# Fitting a helical binder to a MIP18 family-like protein

The target is a MIP18 family-like domain-containing protein from Chromatiaceae, possibly one domain of a longer chain. The binder is a minibinder of 87 residues, built from helices.

Target sequence: MSESTLNQDEIIVALHEVIDPEAGVSIVDLGLIYHIQMYERRIDIRMTMTTPACPLHESIRAEIKAAIGRCLPEISEVSVELVWDPPWHPDRMSERAKRQLGWFGR

Starting design: SAAEIFRRVEELIERVAEAELELYPDVDEEVVYGYYDYALWIARRALRHDPELLRDLLEALEDHPDDLKAAINDFIRRFERRRRRNQ

Predicted structure:
């Protein structure tokens, strides 16, 4: 009799499936996820984008909801809030993302 | 033209980075070059997706002639103010 326990790590694994198509890197590796709040059957996500110039935020939102729906079918509601404060900065990227984008390597 | 504004933005990003490194010799050069690359990333996406943002970026760079991070933060605040007015 094992029970599945929903936790933040499972949500992070699901979010790694969501790729920013211009960076070619997951939104987790870019450091776009600021906060995850879990409720019984609901997840609230606060996130940002690398730049306000990008029109892809609605498509990224939809991919987040789809990835969570595939990986965590017990979740009935996902809310994604796009925020710009605090602003995203390149130092939020994982080392993998920094290497893939080639930033900081002077 | 958008291409002309973009070239001015590119030039100004370089000048701000150079001024920052010259004026603040204790600053971490790796960090300054990271924001240089990020500013270029923003400019290229603006040129591709929303060229009107290039003028906002240019103005932010002009207002912060020795601090790339501050220029980028100012650019983002300008976008947020405009978004709130349009809601």
């Amino acid at each position: 009799m094992s029970e599945s326990t929903l936790n933040q790590d499972e949500i992070i694994v699901a979010l790694h499936e969501v790729i920013d198509p211009e960076a070619g890197v997951s939104i987790v590796d870019l450091g776009l996820i600021y906060h995850i709040q879990m409720y019984e059957r609901r997840i609230d996500i606060r996130m940002t984008m690398t730049t306000p110039a990008c029109p892809l935020h609605e498509s990224i939102r939809a991919e987040i909801k789809a990835a969570i729906g595939r990986c965590l079918p017990e979740i009935s509601e996902v809310s994604v809030e796009l925020v710009w404060d605090p602003p995203w900065h390149p130092d939020r990227m994982s080392e993998r993302a920094k290497r893939q984008l080639g930033w900081f390597g002077r | 033209s958008a291409a002309e504004i973009f070239r001015r933005v590119e030039e100004l990003i370089e000048r701000v980075a150079e001024a920052e490194l010259e004026l603040y010799p204790d600053v971490d050069e790796e960090v300054v070059y990271g924001y240089y690359d990020y500013a270029l990333w923003i400019a290229r996406r603006a040129l591709r997706h929303d060229p009107e943002l290039l003028r906002d970026l240019l103005e932010a760079l002009e207002d912060h002639p020795d601090d790339l991070k501050a220029a980028i933060n100012d650019f983002i605040r300008r976008f947020e103010r405009r978004r709130r007015r349009n809601q």

Every structure and every binding effect described here was computed, not measured; the effects are plausible, but they remain predictions.

In the starting model, helix 2 of the binder did most of the work. Its Y38 and W41 reached the target's T50 and W103, R45 and R48 paired with the acidic E22, and H49 sat by P55. Near the start of that helix, Y35 met H89 and P90, while D37 paired with R106. L53 on helix 3 touched A53, and helix 4 laid F75, I76, F79 and E80 along P52, W84 and P87. Each round below changed a few binder residues in the working design, the best one so far.

## Helix 2 against the target's loops

Round 1 was G34P + A46Q, both on helix 2. The model suggests that this pair leaves affinity for the target far lower than before, so the working design stayed as it was. G34 had sat close to P90 and F104, and A46 close to A53, each with only slight contact. The variant gave no dependable arrangement to read contacts from. Proline tends to disrupt helices, which may be part of the reason, but the two changes were not separated.

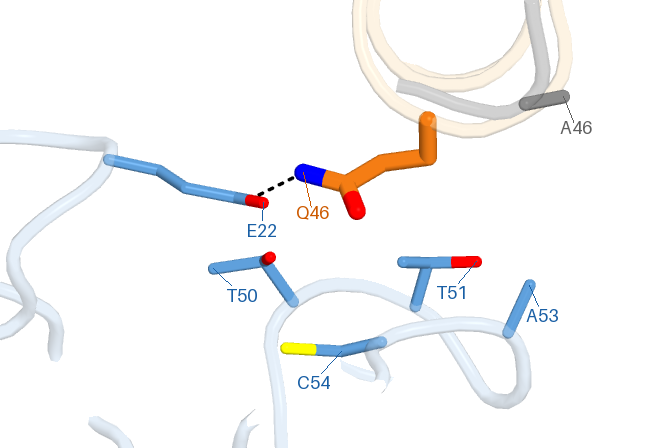
The A46Q change near target residues E22, T50, T51, A53 and C54, with the old side chain in gray, the new one in orange and the target in blue. Each close-up shows one of several predicted models, with close polar atoms joined by dashes; a bond that most other predictions lack is treated as absent in the text.

Round 2 was Y38W + H49Y, also on helix 2. In terms of binding, the pair is predicted to be an improvement over the running best, and both changes were carried forward. W38 kept the hydrogen bond to the backbone of T50 and its contacts with W88, P90 and W103, trading contact with T50 for contact with H89. Y49 kept the hydrogen bond to E22 and added contacts with E22 and C54 to the one with P55. Larger aromatic surfaces probably suit these spots, though the round doesn't divide the credit.

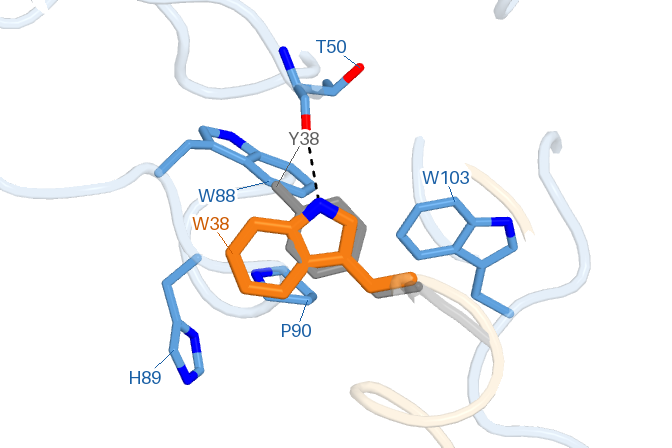
The Y38W change beside target residues T50, W88, H89, P90 and W103.

Round 3 was Y35H + I42V + Y49T, three positions along helix 2. The model says this combination greatly weakens the interface with the target, and it was dropped. In the working design, Y35 hydrogen-bonded to H89 and lay against H89 and P90, I42 touched T51, and Y49 held E22, C54 and P55. The variant's own pose was too uncertain to show what replaced those contacts. All three new side chains are smaller, so lost contact surface is a reasonable suspicion.

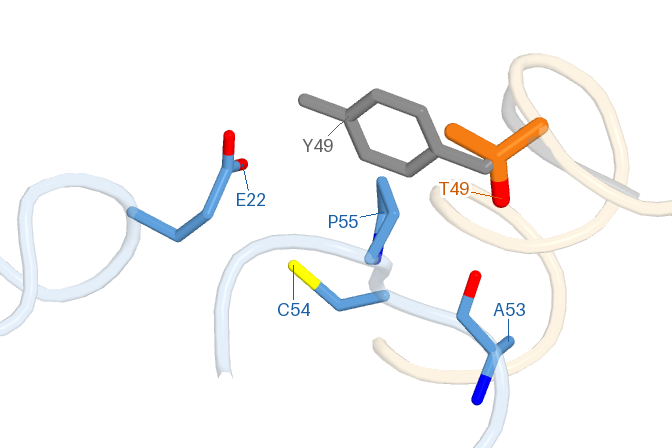
The Y49T change near target residues E22, A53, C54 and P55, with the variant laid onto the earlier design's pose.

## Helix 2 and helix 4 together

Round 4 was R45M on helix 2 with I76T + F79V on helix 4. Our calculations indicated that the trio strongly favored complex formation with the target, and all three changes were kept. M45 gave up R45's salt bridge with E22 but still touched E22, T51 and A53, and added C54. T76 moved from W84 and P87 to P52, while V79 kept P52 and let go of W84. R83 gained a hydrogen bond to the backbone of P52. An uncharged, flexible methionine may suit the mixed surface around A53 and C54, but the gain belongs to the three together.

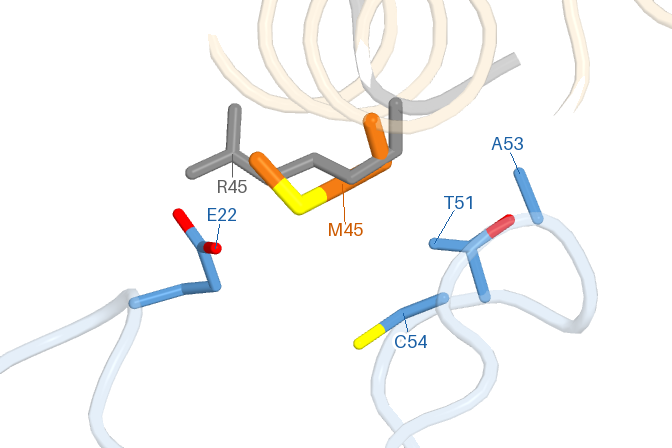
The R45M change beside target residues E22, T51, A53 and C54.

Round 5 was A46Y + R48Y, on helix 2. For this variant, binding to the target probably deteriorates, and by a wide margin, so neither change was kept. Y46 made new contacts with E22, T51, C54 and P55, where A46 had hardly touched A53. Y48, however, lost R48's salt bridge with E22, and nearby W41 lost its hydrogen bond to T50. The missing positive charge opposite E22 is a likely part of the cost.

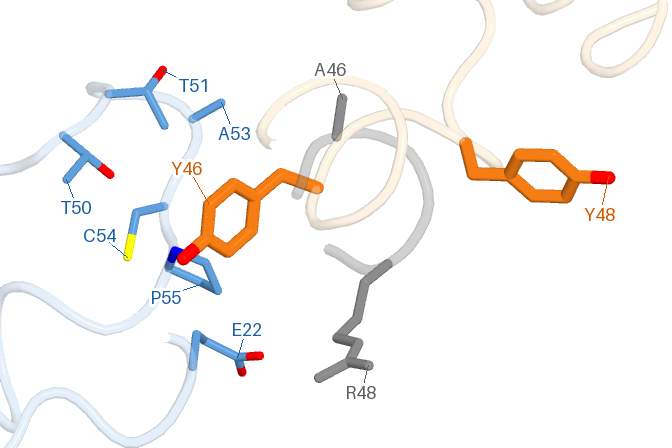
The A46Y and R48Y changes near target residues E22, T50, T51, A53, C54 and P55.

Round 6 was K69E + E80S, both on helix 4. The model suggests that the pair leaves affinity for the target higher than before, and both changes joined the working design. Residue 69 stayed at the fringe of H89 with either side chain, and residue 80 rested on W84 before and after. N73, which was not changed, picked up contact with P87. These small differences don't really explain the gain.

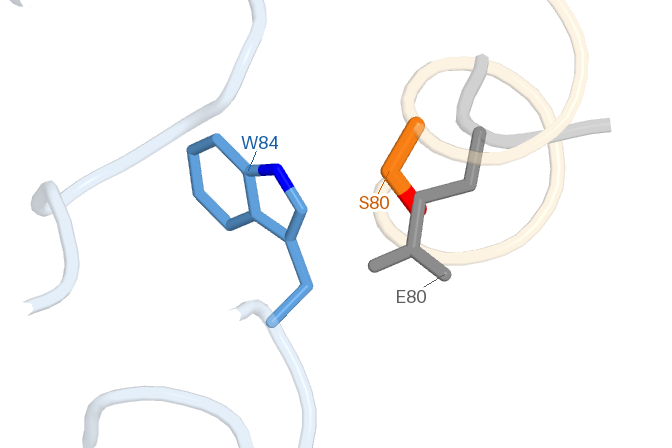
The E80S change beside target residue W84.

Round 7 was A46I on helix 2 with F75L on helix 4. In terms of binding, this is predicted to be a large step backward from the running best, and the working design was unchanged. I46 made firmer contact with A53 than A46 had, but L75 lost the contact with A53 that F75 had made. M45 also came away from A53, and N73 from P87. Swapping a broad aromatic ring for a smaller side chain may have cost contact at 75, though the isoleucine could share the blame.

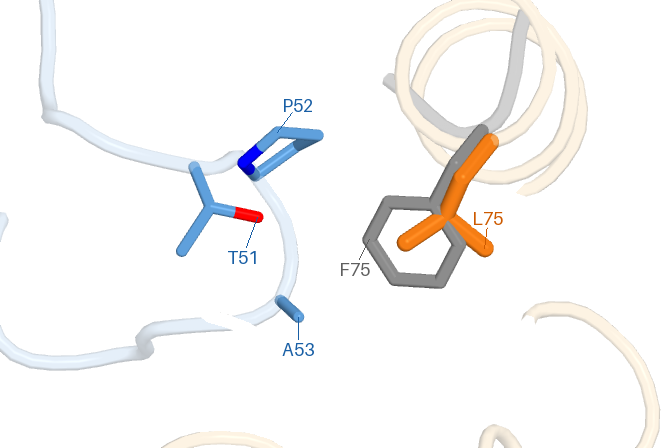
The F75L change near target residues T51, P52 and A53.

## The tryptophans of helix 2 and the arginines of helix 4

Round 8 was W41Y + A46F + R48V, all on helix 2. The model says the trio severely weakens the interface with the target, and it was set aside. W41 had touched E22, A23, L101 and W103 and hydrogen-bonded to T50, while R48 had held its salt bridge with E22. No trustworthy pose came out for the variant, so its contacts are unknown. Valine cannot replace arginine's charge, which is one probable cause among three changes.

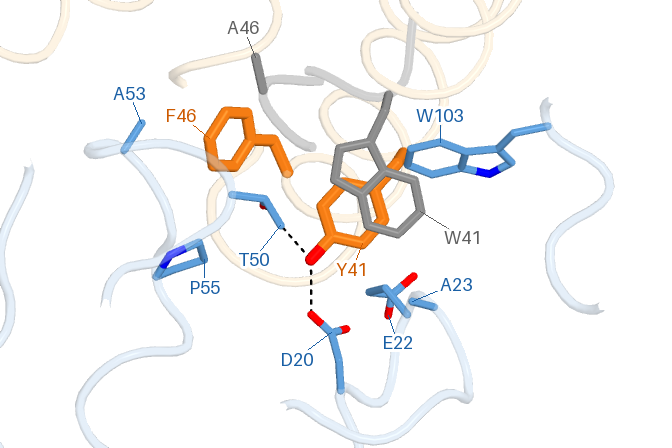
The W41Y and A46F changes near target residues D20, E22, A23, T50, A53, P55 and W103.

Round 9 was W38Y + M45N on helix 2 with R84I on helix 4. Our calculations indicated that the combination strongly disfavored complex formation with the target, so it was not adopted. Y38 kept the hydrogen bond to the backbone of T50 but lost contact with H89. N45 held on to T51 and A53 but lost E22 and C54, and residue 84 stayed at the edge of W84 either way. Shorter reach at 38 and 45 is the likelier explanation.

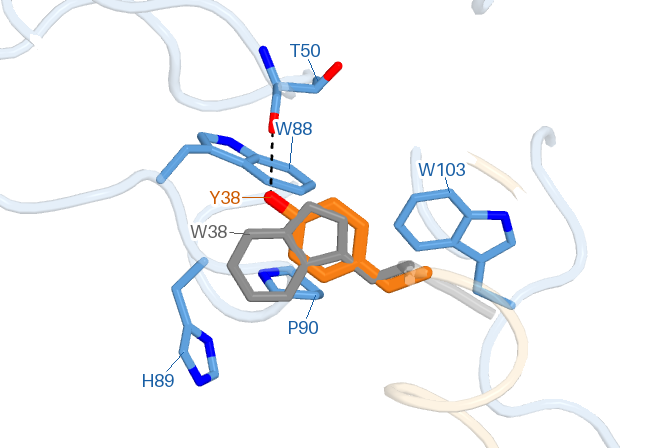
The W38Y change beside target residues T50, W88, H89, P90 and W103.

Round 10 was R83E + R84A, neighbors on helix 4. For this variant, binding to the target probably persists about unchanged, and the working design was retained. E83 lost R83's hydrogen bond to the backbone of P52, and A84 lost a marginal touch on W84. Y49 regained contact with C54. The arginine's hydrogen bond therefore looks dispensable, at least in this pairing.

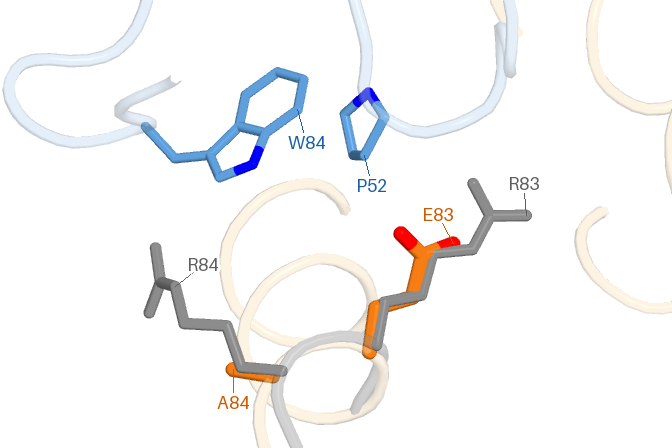
The R83E and R84A changes near target residues P52 and W84.

## Around A53 and T51

Round 11 was A46S on helix 2, L53M on helix 3 and S80A on helix 4. The model suggests that the three together leave affinity for the target lower than before, and none was kept. S46 still only grazed A53, M53 still rested on A53, and A80 still lay on W84. With the contacts essentially the same, they offer no explanation for the loss.

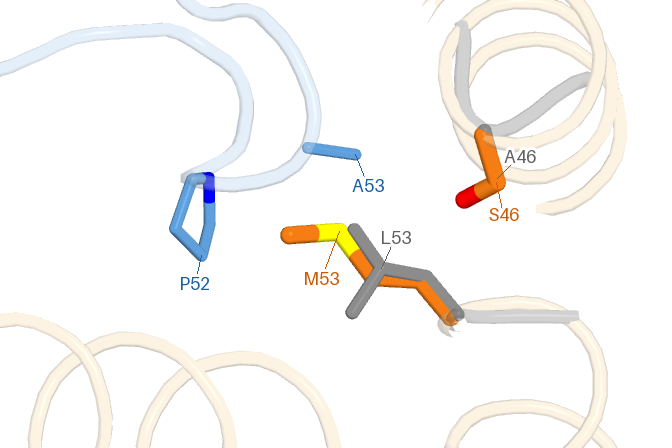
The L53M and A46S changes near target residues P52 and A53.

Round 12 was Y33Q + I42T, on helix 2. In terms of binding, the pair is predicted to be neither a gain nor a loss relative to the running best, which stayed in place. Q33 touched F104, where Y33 had no lasting contact, and E30 formed a salt bridge with R106. T42 met T51 more loosely than I42 had. The new contacts may have offset the looser one.

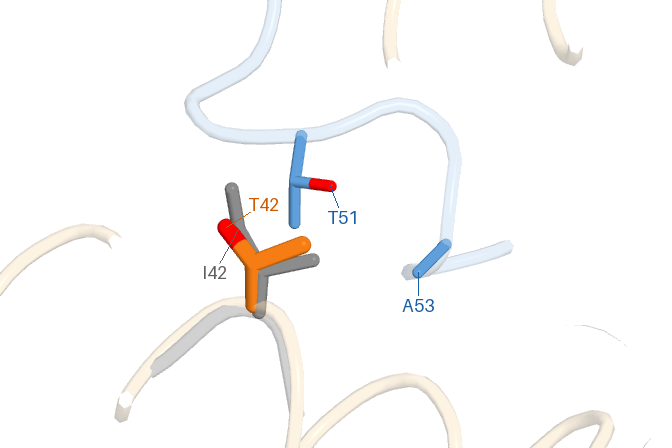
The I42T change beside target residues T51 and A53.

## Along the length of helix 2

Round 13 was Y35F + D37R, near the start of helix 2. The model says the pair weakens the interface with the target, and the working design held. F35 still lay against H89 but, without a hydroxyl group, lost Y35's hydrogen bond to it. R37 kept contact with W103 and exchanged D37's hydrogen bond to the backbone of F104 for ones to the backbones of G102 and W103. The lost bond at H89 may matter, but the two effects cannot be separated.

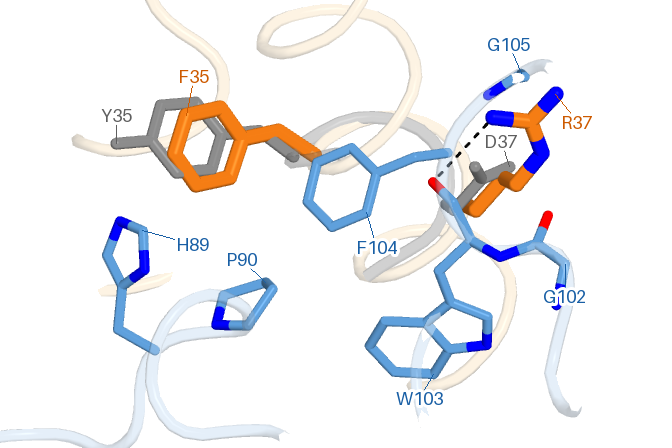
The D37R and Y35F changes near target residues H89, P90, G102, W103, F104 and G105.

Round 14 was Y33E + I42N + Y49R, again along helix 2. Our calculations indicated that the trio heavily disfavored complex formation with the target, and it was rejected. R49 formed a salt bridge with E22 and kept P55, while N42 gained a hydrogen bond to T51. E33 made no lasting contact, just like Y33 before it. R48 lost its packing on E22. Losing the aromatic ring at 49 may have outweighed the added charge pairing.

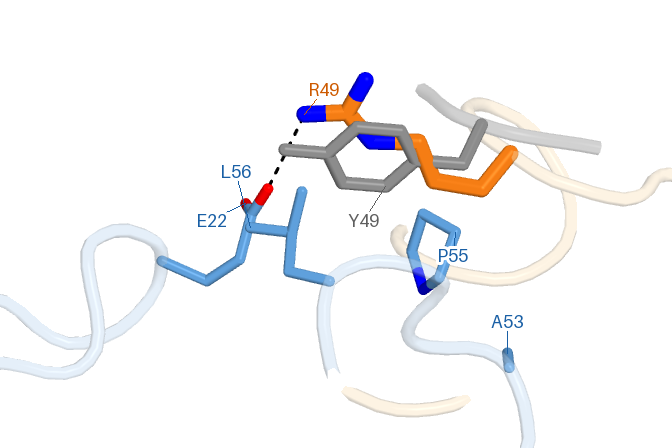
The Y49R change near target residues E22, A53, P55 and L56.

Round 15 was G34F + D37L, back near the start of helix 2. For this variant, binding to the target probably deteriorates sharply, so both changes were dropped. F34 reached G102 and W103, but L37 lost D37's contact with W103 and its hydrogen bond to the backbone of F104. Y35 and W38 came away from H89, and W41 lost its hydrogen bond to T50. A greasy leucine cannot make the aspartate's hydrogen bond, and the bulky F34 may also have disturbed its neighbors.

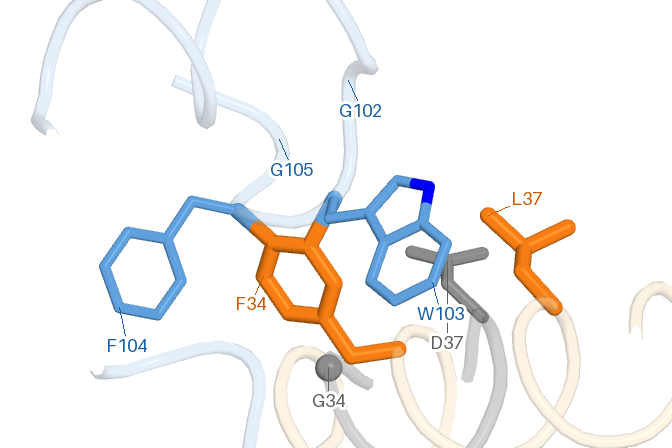
The G34F and D37L changes near target residues G102, W103, F104 and G105.

## From A53 to the target's tail

Round 16 was M45N on helix 2, L53A on helix 3 and E69W on helix 4. The model suggests that the combination leaves affinity for the target much lower than before, and the working design stood. N45 lost E22 and A53, and A53 of the binder no longer reached A53 of the target. W69 did gain contact with P87 and H89. Two smaller side chains facing the same patch probably cost more than the tryptophan returned.

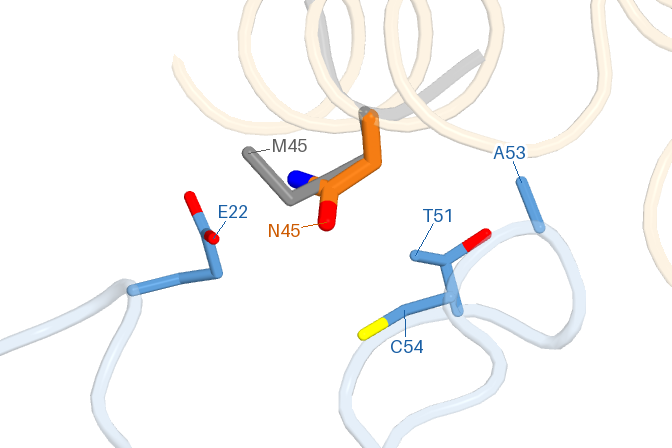
The M45N change beside target residues E22, T51, A53 and C54.

Round 17 was D37E on helix 2 with L53I on helix 3. In terms of binding, the pair is predicted to be a step backward from the running best, and it was not carried on. E37 kept its negative charge and its contact with W103 but lost the hydrogen bond to the backbone of F104. I53 still touched A53. The longer acid may fit less well at 37, though L53I could also have contributed.

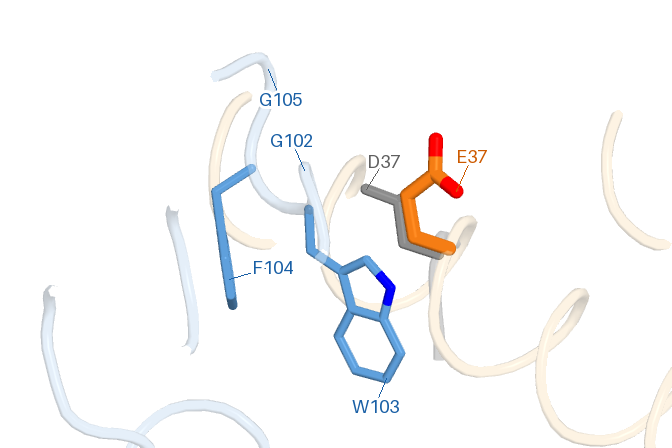
The D37E change near target residues G102, W103, F104 and G105.

Round 18 was A46L on helix 2 with R84K on helix 4. The model says the pair greatly weakens the interface with the target, and the working design was left alone. L46 made firmer contact with A53, but M45 lost T51 and A53, and R48 lost its packing on E22. K84 gave up only a faint touch on W84. Leucine's bulk probably displaced the neighbors of 46.

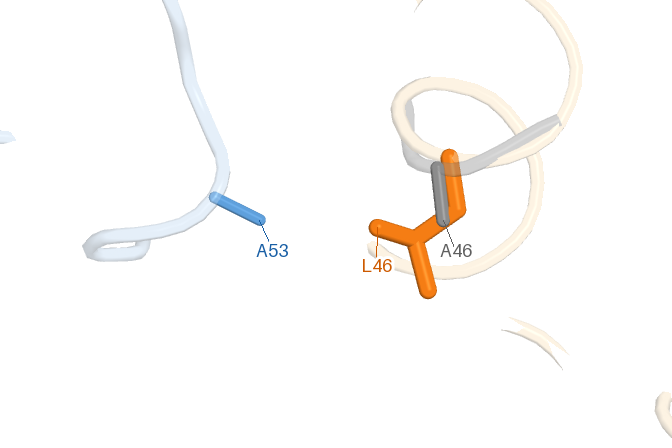
The A46L change beside target residue A53.

The best design overall was therefore the one reached in round 6. It carries Y38W + H49Y + R45M + I76T + F79V + K69E + E80S, and it is predicted to bind far better than the start.

Final design: SAAEIFRRVEELIERVAEAELELYPDVDEEVVYGYYDWALWIARMALRYDPELLRDLLEALEDHPDDLEAAINDFTRRVSRRRRRNQ

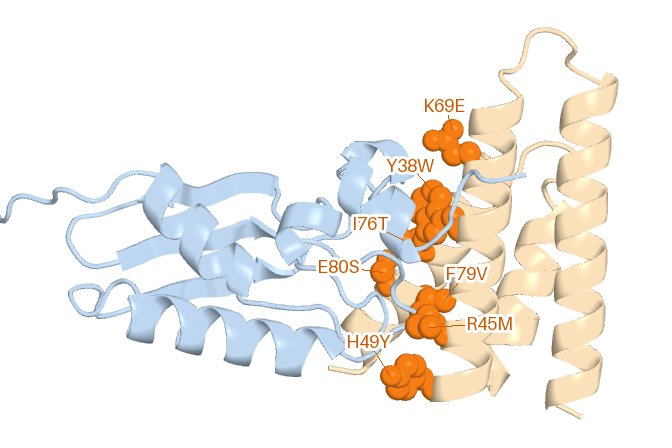
The whole final complex, with the target in pale blue, the binder in pale orange, and the side chains that differ from the start shown as orange spheres.

## What this target wants from a binder

The predictions favor a helix 2 with broad aromatic side chains at 35, 38, 41 and 49. W38 spans W88 to P90 and W103, W41 bridges E22 and W103, Y35 meets H89, and Y49 sits between E22 and P55. Every move away from these in the improved design ranked lower, though always alongside other changes.

Charge appears to matter in two places. R48 answers the target's acidic E22, and both uncharged replacements came with large predicted losses. D37 reaches the backbone of F104, and arginine, leucine and glutamate all ranked lower there.

Around T51, A53 and C54, the predictions favor methionine at 45 over arginine or asparagine, with leucine at 53 and phenylalanine at 75. Position 46 seems best left as alanine: every replacement was in a losing round, including larger side chains that gained contact. G34 likewise looks like a poor place for proline or phenylalanine.

Other positions look more forgiving. Threonine at 42 and glutamine at 33 were tolerated together, as were the changes at 83 and 84. On helix 4, T76, V79, E69 and S80 arrived in winning combinations, so their separate value remains open.

The broader lesson is that extra contact is not enough. A new side chain is expected to help only if the aromatic and charged partners around it keep their places.